# Tuning a helix-and-strand minibinder against LptA

The target was the lipopolysaccharide export protein LptA from Halomonas: MKANAFFYGSLFSLALVLSASTVYAAPSDPVHVEADQLDIDQRAGTAVYRGNVEIRQGEMRLRGDQVEIERNEAGELSRATAIGDRAYMRHRPDGQEELMEGQARQIIYHLAERRVELINRAELTQAGDRFTGGRLEYFIDREVVQARSDVEGSENQRIRMTLQPEKPSK

The starting design was a 63-residue minibinder: MSESEFDDFEFLLARLMRAVDVIAERADDDGDDDVEAIREALRSMGFEIVLRNGNNLKFKSEQ

Structure prediction before any mutation:
Amino acid sequence: MKANAFFYGSLFSLALVLSASTVYAAPSDPVHVEADQLDIDQRAGTAVYRGNVEIRQGEMRLRGDQVEIERNEAGELSRATAIGDRAYMRHRPDGQEELMEGQARQIIYHLAERRVELINRAELTQAGDRFTGGRLEYFIDREVVQARSDVEGSENQRIRMTLQPEKPSK
Amino acid sequence: MSESEFDDFEFLLARLMRAVDVIAERADDDGDDDVEAIREALRSMGFEIVLRNGNNLKFKSEQ
Repeated sequence: MKANAFFYGSLFSLALVLSASTVYAAPSDPVHVEADQLDIDQRAGTAVYRGNVEIRQGEMRLRGDQVEIERNEAGELSRATAIGDRAYMRHRPDGQEELMEGQARQIIYHLAERRVELINRAELTQAGDRFTGGRLEYFIDREVVQARSDVEGSENQRIRMTLQPEKPSK
Repeated sequence: MSESEFDDFEFLLARLMRAVDVIAERADDDGDDDVEAIREALRSMGFEIVLRNGNNLKFKSEQ
């Protein structure tokens, strides 16, 4: 079903050719983007949304003063960066668990690694657990949070962790 | 676990970049109706972009 050669090249061709090769599941909710400005550098493979940026789709939200999206040298989407005081993200992981929410001055999504980095005054709430620190990493596939304190000025930004007790039902 | 292959957040980011490609491609044509063609193409992709400064794609699609 997946990995057909025909679908292989359609992503590169055009969005306008979608109707000929749509065998996959229907797309989800519409994507809504608000910003003051969009700067596109086609050679560099970057797009920068600036000014009160809000991006949403269904229950997903991304907010910041600036959101940048980058491609690697192969032309594939590689990184998304939200910057603000503070930038904000929310997402509902698979399995219909609690919403994940994050805030930091920088939120960086590394697509190939499926890793989210929250840098400077970072806070992350996942499944009732709350993490704070100078730098947090969230590994999407493993649903693991790692905390680091190697951010400059981190002497005043302690790593703190508040966990909800997990017990068998009574 | 086929649902994890289509993480909604990664899909969103990919669609954002595809929309940028559509805008950039049509902006080169410099036609009088480039804004309308861009808006129609984005809407057919399930995309609504509202810009207030610089590139003025002021378009909303509400259900």

The binder's first helix lay across a largely hydrophobic LptA surface including Ile55, Met60, Ile69 and Tyr109, flanked by Arg71 and Arg114. Its first strand paired with the target's backbone from Val31 to Ala35. All structures and binding effects here are computational estimates that only experiments could confirm.

## 1. E5Q, L12E and I49L

Together, E5Q, L12E and I49L were predicted to weaken binding, and no reliable binding mode emerged. The binder's Leu12 had nestled against LptA's Val31, Ile55 and Met60. Burying a carboxylate there is the likeliest problem, although Ile49, which touched the target's Val33, changed too.

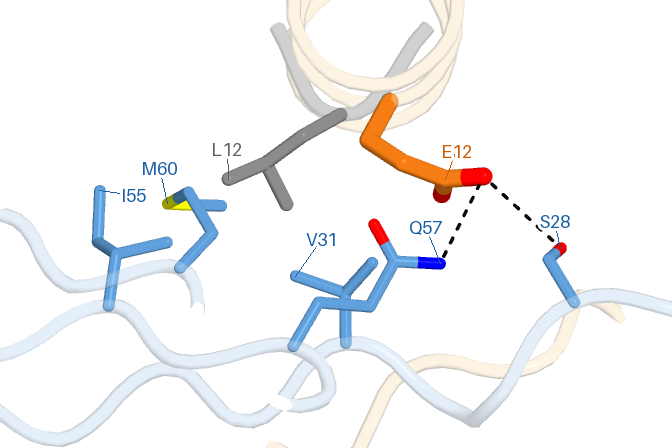
L12E near LptA's Val31, Ile55 and Met60, with the old side chain gray, the new one orange and target residues blue. Here and below, any dashes link polar atoms that lie close in one sampled model; only those that persist from model to model count as bonds in the text.

## 2. E10Y and L12Y

The pair E10Y and L12Y was computed to be unfavorable, with the binder's placement uncertain. Its Glu10 had formed a hydrogen bond to LptA's Tyr109 and a salt bridge with Arg114. Tyrosine cannot supply that charge, and at position 12 it may have been too bulky.

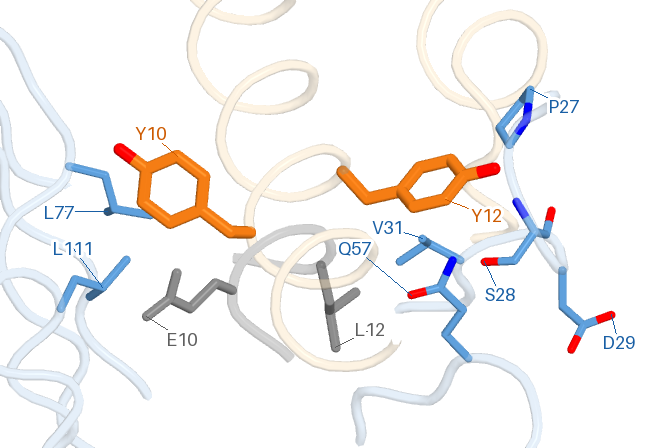
L12Y and E10Y overlaid on the earlier pose, with LptA's Val31, Gln57 and Leu111.

## 3. D7F and M17Y

D7F with M17Y was predicted to weaken binding and gave no dependable complex. Phenylalanine could not replace the salt bridge from Asp7 to LptA's Arg114. A rigid tyrosine may also have fitted poorly where flexible Met17 had lain against the target's Ile69, Glu70, Arg71 and Leu77.

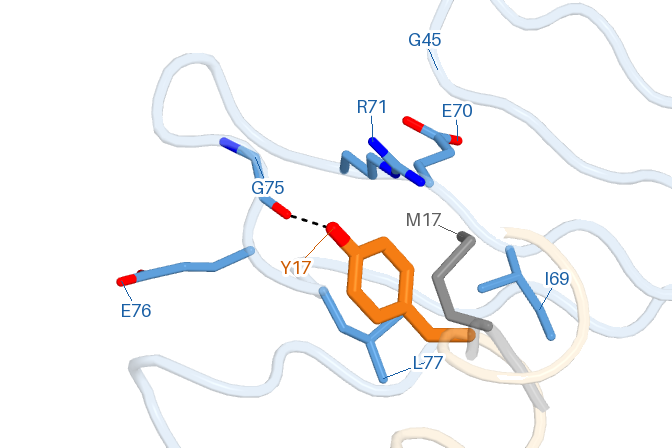
M17Y beside LptA's Ile69, Arg71 and Leu77.

## 4. I23S and G46P

Combining I23S and G46P was computed to be unfavorable, leaving the docking unresolved. Serine offers little to LptA's Ile40, which Ile23 had covered. The binder's Gly46 had hydrogen bonded to the target's Val31 backbone, and proline, with its restricted shape and missing amide hydrogen, could disrupt that pairing.

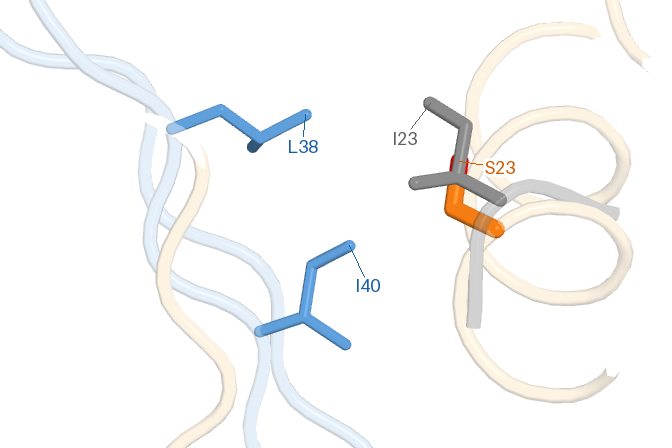
I23S near LptA's Leu38 and Ile40.

## 5. M45F, I49D and L51Y

M45F, I49D and L51Y left predicted binding about the same. Binder position 45 stayed off the interface, while Tyr51 only grazed LptA's Val33 and Ala35, where leucine had packed against Ala35, Gln37 and Leu38. Asp49 traded side-chain packing on the target's Val33 for a backbone hydrogen bond, as the binder's Glu48 and Val50 lost theirs to that residue. The strand apparently tolerated some rearrangement, but the starting design remained the current lead.

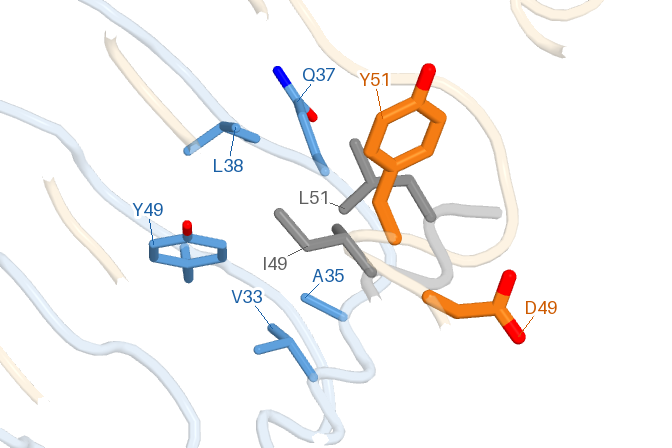
L51Y and I49D alongside LptA's Val33, Ala35 and Leu38.

## 6. F9L and R15N

With F9L and R15N, binding was predicted to weaken, and the binder found no convincing position. Its Phe9 had sat among LptA's Met60, Met89, His91 and Tyr109, and its Arg15 against Val31. Both replacements are smaller and may have left gaps.

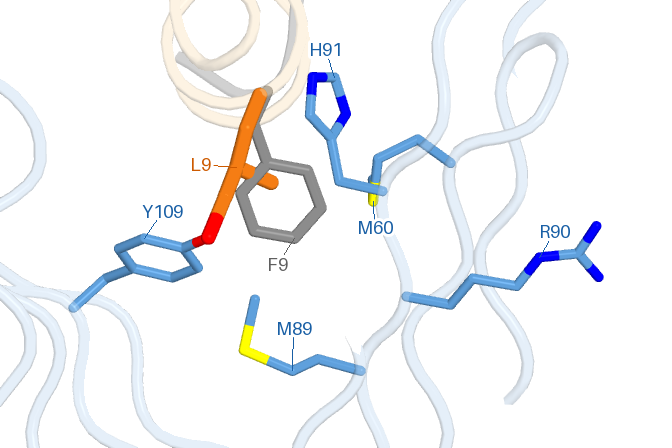
F9L among LptA's Met60, Met89, His91 and Tyr109.

## 7. D8L, F9S and E48L

The set D8L, F9S and E48L was computed to be unfavorable, again without a trustworthy complex. Serine would leave the space around binder position 9 largely empty. The other substitutions may have contributed, since Asp8 had touched LptA's Met60 and His91, and Glu48 its His32.

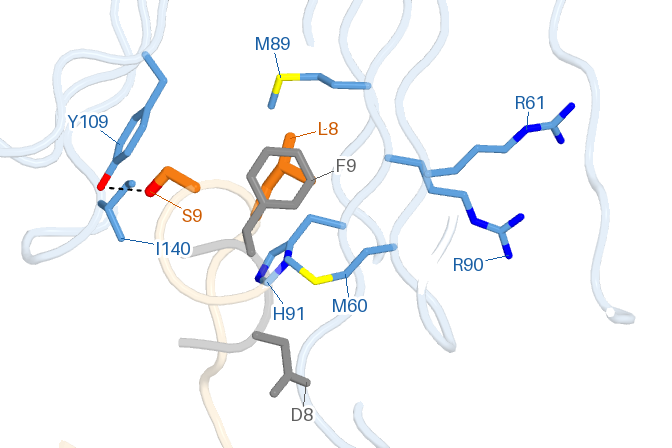
F9S and D8L near LptA's Met60, His91 and Tyr109.

## 8. S4R and F47R

S4R plus F47R was predicted to weaken binding, and the pose became uncertain. The binder's Ser4 had no stable target contact, whereas Phe47 had rested on LptA's Val31. Putting a charge in that nonpolar strand position seems the likelier cause.

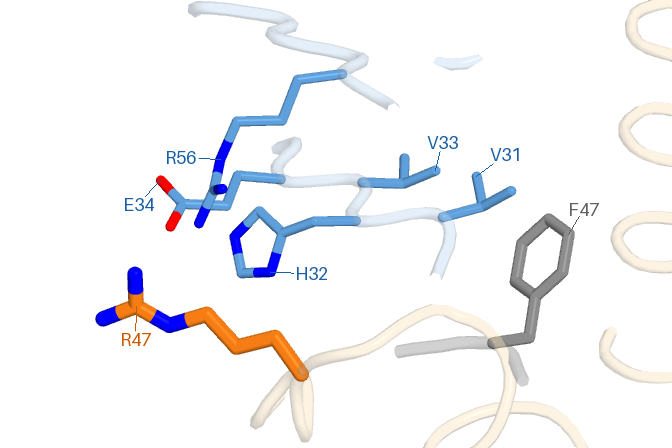
F47R overlaid on the earlier pose, near LptA's Val31 and Val33.

## 9. L13F and N56P

L13F and N56P were predicted to strengthen binding, and this design became the current lead. Phe13 kept leucine's contacts with LptA's Ala80 and Tyr109 and also reached Leu62 and Ile69, suggesting that the ring filled spare hydrophobic space. The binder's Met1 also settled against the target's Met89, Met100 and Val116. Pro56 made no steady contact but may have stiffened its loop, so the credit cannot be divided.

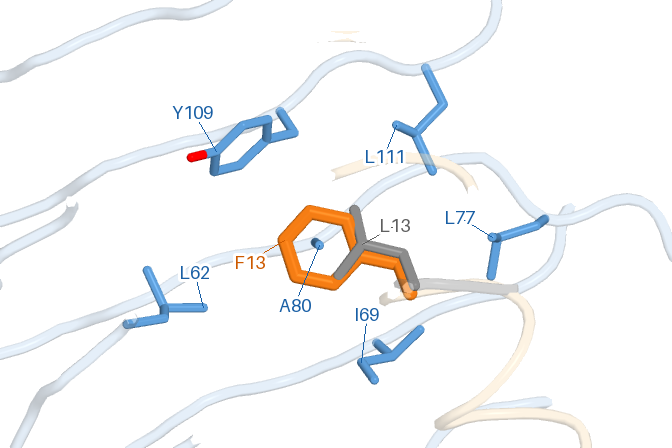
L13F among LptA's Leu62, Ile69, Ala80 and Tyr109.

## 10. R15Q, F47L and V50W

R15Q, F47L and V50W were computed to be strongly unfavorable, with no credible docking. In the current lead, Arg15 hydrogen bonded to LptA's Asp29 backbone and, like Phe47, leaned on its Val31. Shrinking both may have uncovered that valine, while tryptophan may have crowded the strand where Val50 paired with the target's Val33 and Ala35.

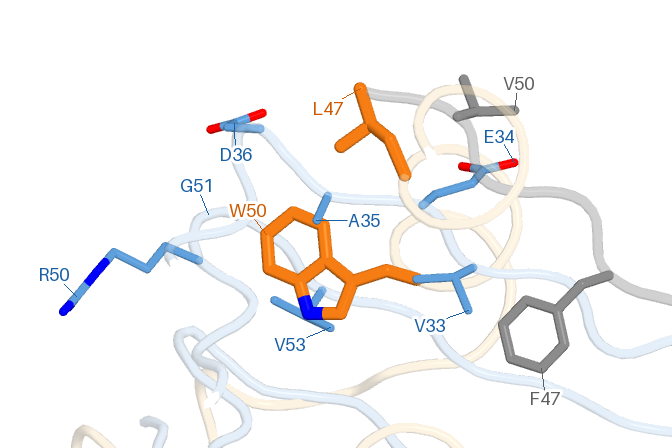
V50W and F47L overlaid on the earlier pose, along LptA's Val33 to Asp36.

## 11. F6L and F59W

Binding was predicted to weaken with F6L and F59W. The binder's Phe6 had spanned LptA's Tyr109, Leu111, Arg114, Val116 and Ile140, but leucine reached only Ile140. Trp59, despite its size, barely met the target's Ile40, on which phenylalanine had packed. The binder's Met1 also lost its new contacts, so reduced hydrophobic coverage plausibly explains the result.

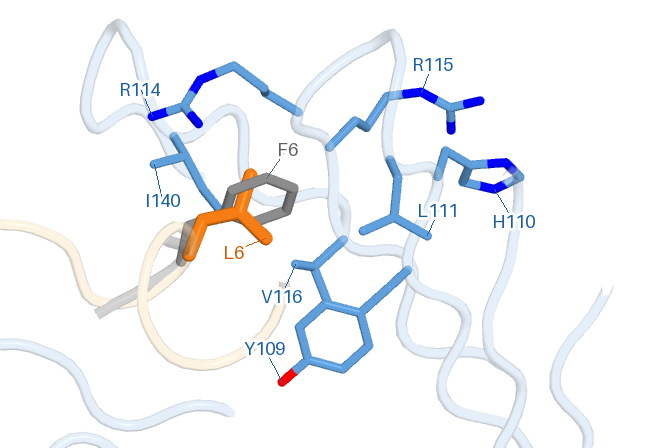
F6L near LptA's Tyr109, Leu111, Val116 and Ile140.

## 12. D7V and L16N

D7V with L16N was predicted to weaken binding sharply, and no well-defined complex remained. Asparagine put a polar amide where Leu16 had met LptA's Ile55 and Ile69, probably a costly group to bury. Valine also removed the charge that Asp7 had offered the target's Arg114.

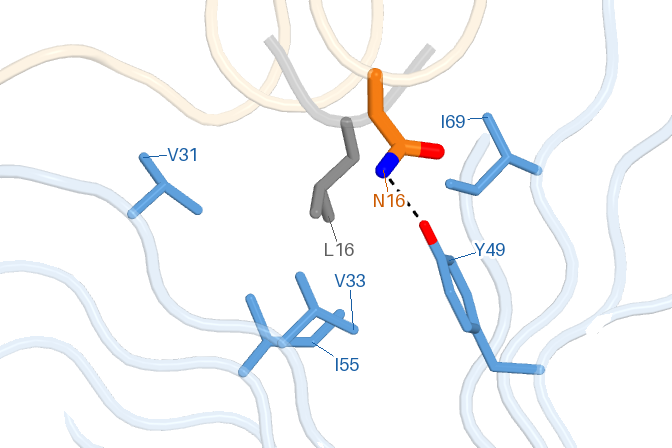
L16N facing LptA's Tyr49, Ile55 and Ile69.

## 13. L57I and K58R

The conservative pair L57I and K58R was computed to be favorable and joined the current lead. Local contacts do not explain why: Ile57 only brushed LptA's Leu38, where leucine had packed, and Arg58 kept the backbone bonds to Leu38 and Ile40 but lost packing on Asp39. Nearby, however, the binder's Arg52 and Asn53 gained backbone hydrogen bonds with the target's Asp36, and Asn53 also bonded to Gln37. The benefit may have come from this more continuous pairing.

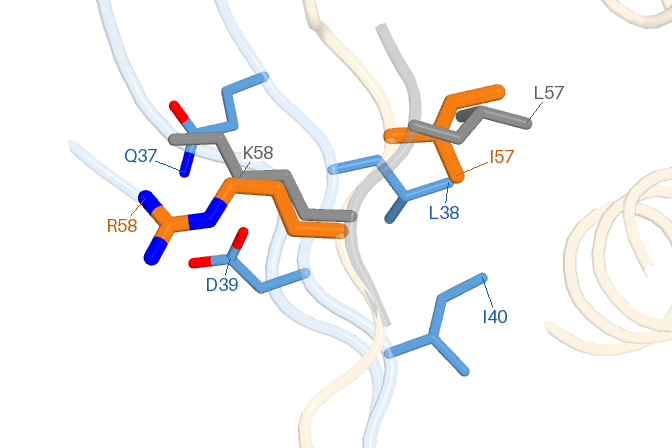
K58R and L57I along LptA's Gln37 to Ile40.

## 14. D7S, M17N and A24I

D7S, M17N and A24I were computed to be roughly neutral and were not kept. Ser7 replaced the salt bridge to LptA's Arg114 with a hydrogen bond. Asn17 still touched the target's Ile69 and Leu77 and added hydrogen bonds to Arg71 and the Gly75 backbone. Ile24 packed on the target's Ile40 and Gln42, which alanine had at most skimmed. Gains and losses may have balanced.

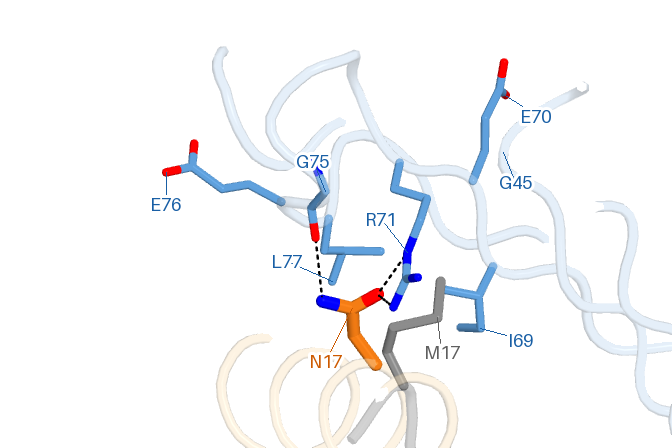
M17N beside LptA's Ile69, Arg71, Gly75 and Leu77.

## 15. F6Y and I49V

F6Y and I49V were predicted to weaken binding greatly, and the binder shifted on the target. Val49 still packed on LptA's Val33, but Tyr6 left phenylalanine's patch around Leu111 and Val116 and merely grazed Asp94. The binder's Glu5 also lost the target's His91, Pro93 and Met100. The patch may have had no room or partner for a hydroxyl.

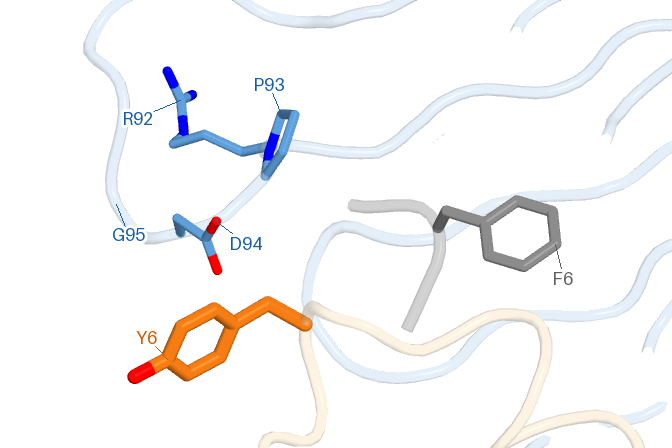
F6Y near LptA's Pro93 and Asp94, with the old binder overlaid on the new pose.

## 16. S2H and F9V

The combination of S2H and F9V was computed to be unfavorable. His2 lost serine's faint contact with LptA's Gln126 and Ile140. Val9 still touched the target's Met60, His91 and Tyr109, but the binder's Glu5 and Asp8 lost interactions with His91. As with leucine and serine earlier, a smaller residue at position 9 may have supported this region less well.

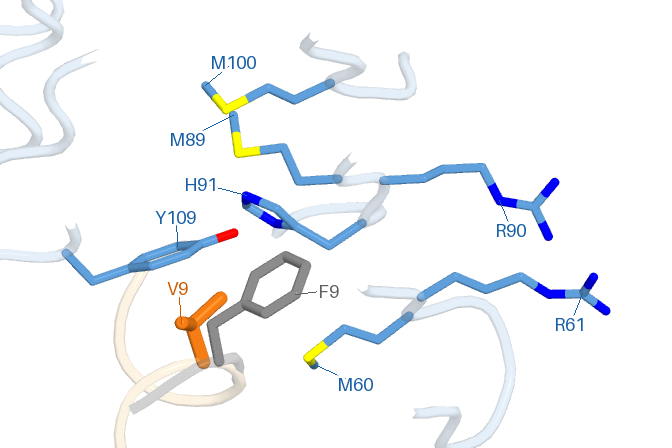
F9V among LptA's Met60, His91 and Tyr109.

## 17. E5D and F11L

E5D and F11L made little difference to predicted binding and were not retained. Asp5 kept contact with LptA's His91 and Pro93, lost Met100 and the hydrogen bond to Gln126, and sat near the like-charged Glu97. Leu11 gave up phenylalanine's packing on the target's Ala26 and Pro27. The contacts do not explain why these losses cost so little.

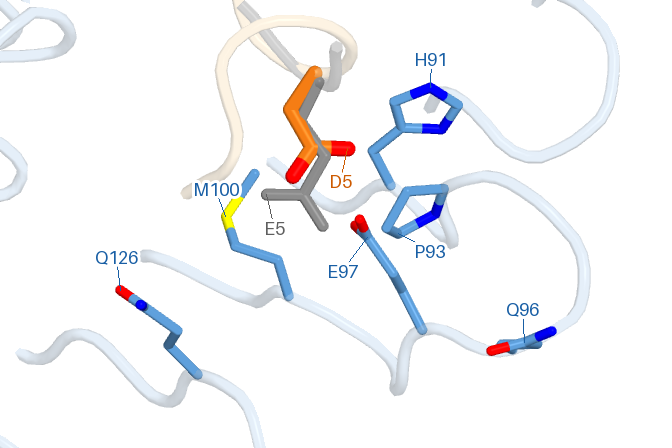
E5D near LptA's His91, Pro93, Glu97 and Gln126.

## 18. E5D, D28E and F59L

Together, E5D, D28E and F59L were predicted to strengthen binding, giving a new current lead. This time Asp5 kept LptA's Pro93, Met100 and Gln126, though not His91. The longer Glu28 reached a hydrogen bond with the target's Gln42, and Leu59 packed on Gln42 as well as Ile40. The binder's Lys60 added a backbone bond to that same glutamine. Since E5D had also appeared in a neutral design, these Gln42 contacts are the more plausible explanation, though no substitution was isolated.

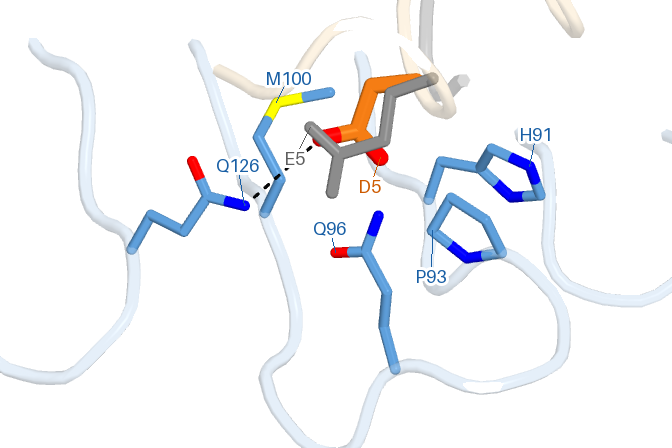
E5D near LptA's Pro93, Met100 and Gln126.

## 19. V20A and D21E

Predicted binding was essentially unchanged by V20A and D21E, so the current lead stood. Glu21 preserved the salt bridge with LptA's Arg71. Ala20 kept the target's Leu38 and Ile40 but lost Ala47 and Tyr49. The binder's Leu16 picked up that tyrosine, perhaps compensating, while Glu28 and Leu59 lost contact with the target's Gln42.

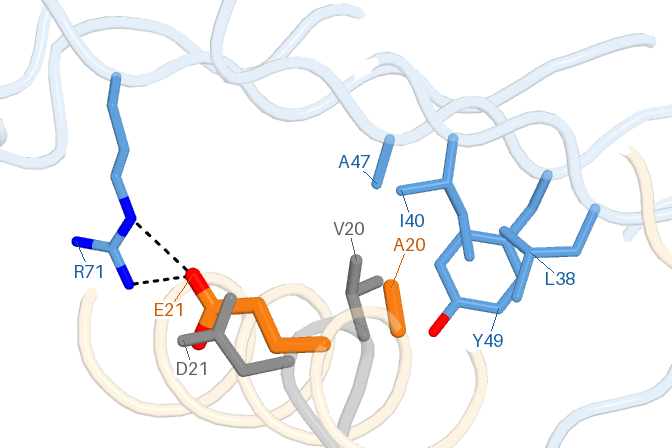
V20A and D21E near LptA's Leu38, Ile40, Tyr49 and Arg71.

## What LptA wants from a binder

The best design overall came from design 18: MSESDFDDFEFLFARLMRAVDVIAERAEDDGDDDVEAIREALRSMGFEIVLRNGNPIRLKSEQ

It carried E5D, L13F, D28E, N56P, L57I, K58R and F59L, and was predicted to bind far more strongly than the starting design, with a confidently modelled interface.

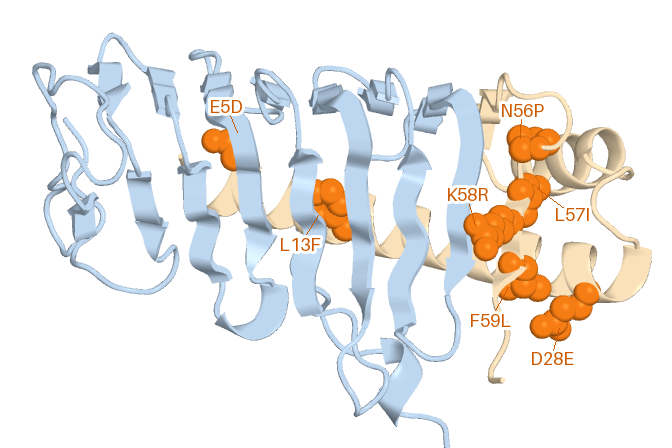
The final complex, with LptA pale blue, the binder pale orange and side chains that differ from the start as orange spheres.

Because substitutions came in groups, preferences at single positions are inferences. The predictions favor a helix with phenylalanines at binder positions 6, 9 and 13, surrounding LptA's Tyr109, and leucines at 12 and 16 against its Ile55. Acidic residues at binder positions 7, 10 and 21 complement the target's Arg114 and Arg71, although position 7 accepted serine and position 17 asparagine in a design where both found hydrogen bonds.

The predictions also favor extended backbone pairing along LptA's edge from Val31 to Gln42, with the binder's Phe47 covering Val31 and its Glu28 and Leu59 engaging Gln42. They argue against shrinking Phe6 or Phe9, adding a hydroxyl at position 6, placing polar or charged groups at 12, 16 or 47, and putting proline at 46, where the pairing begins.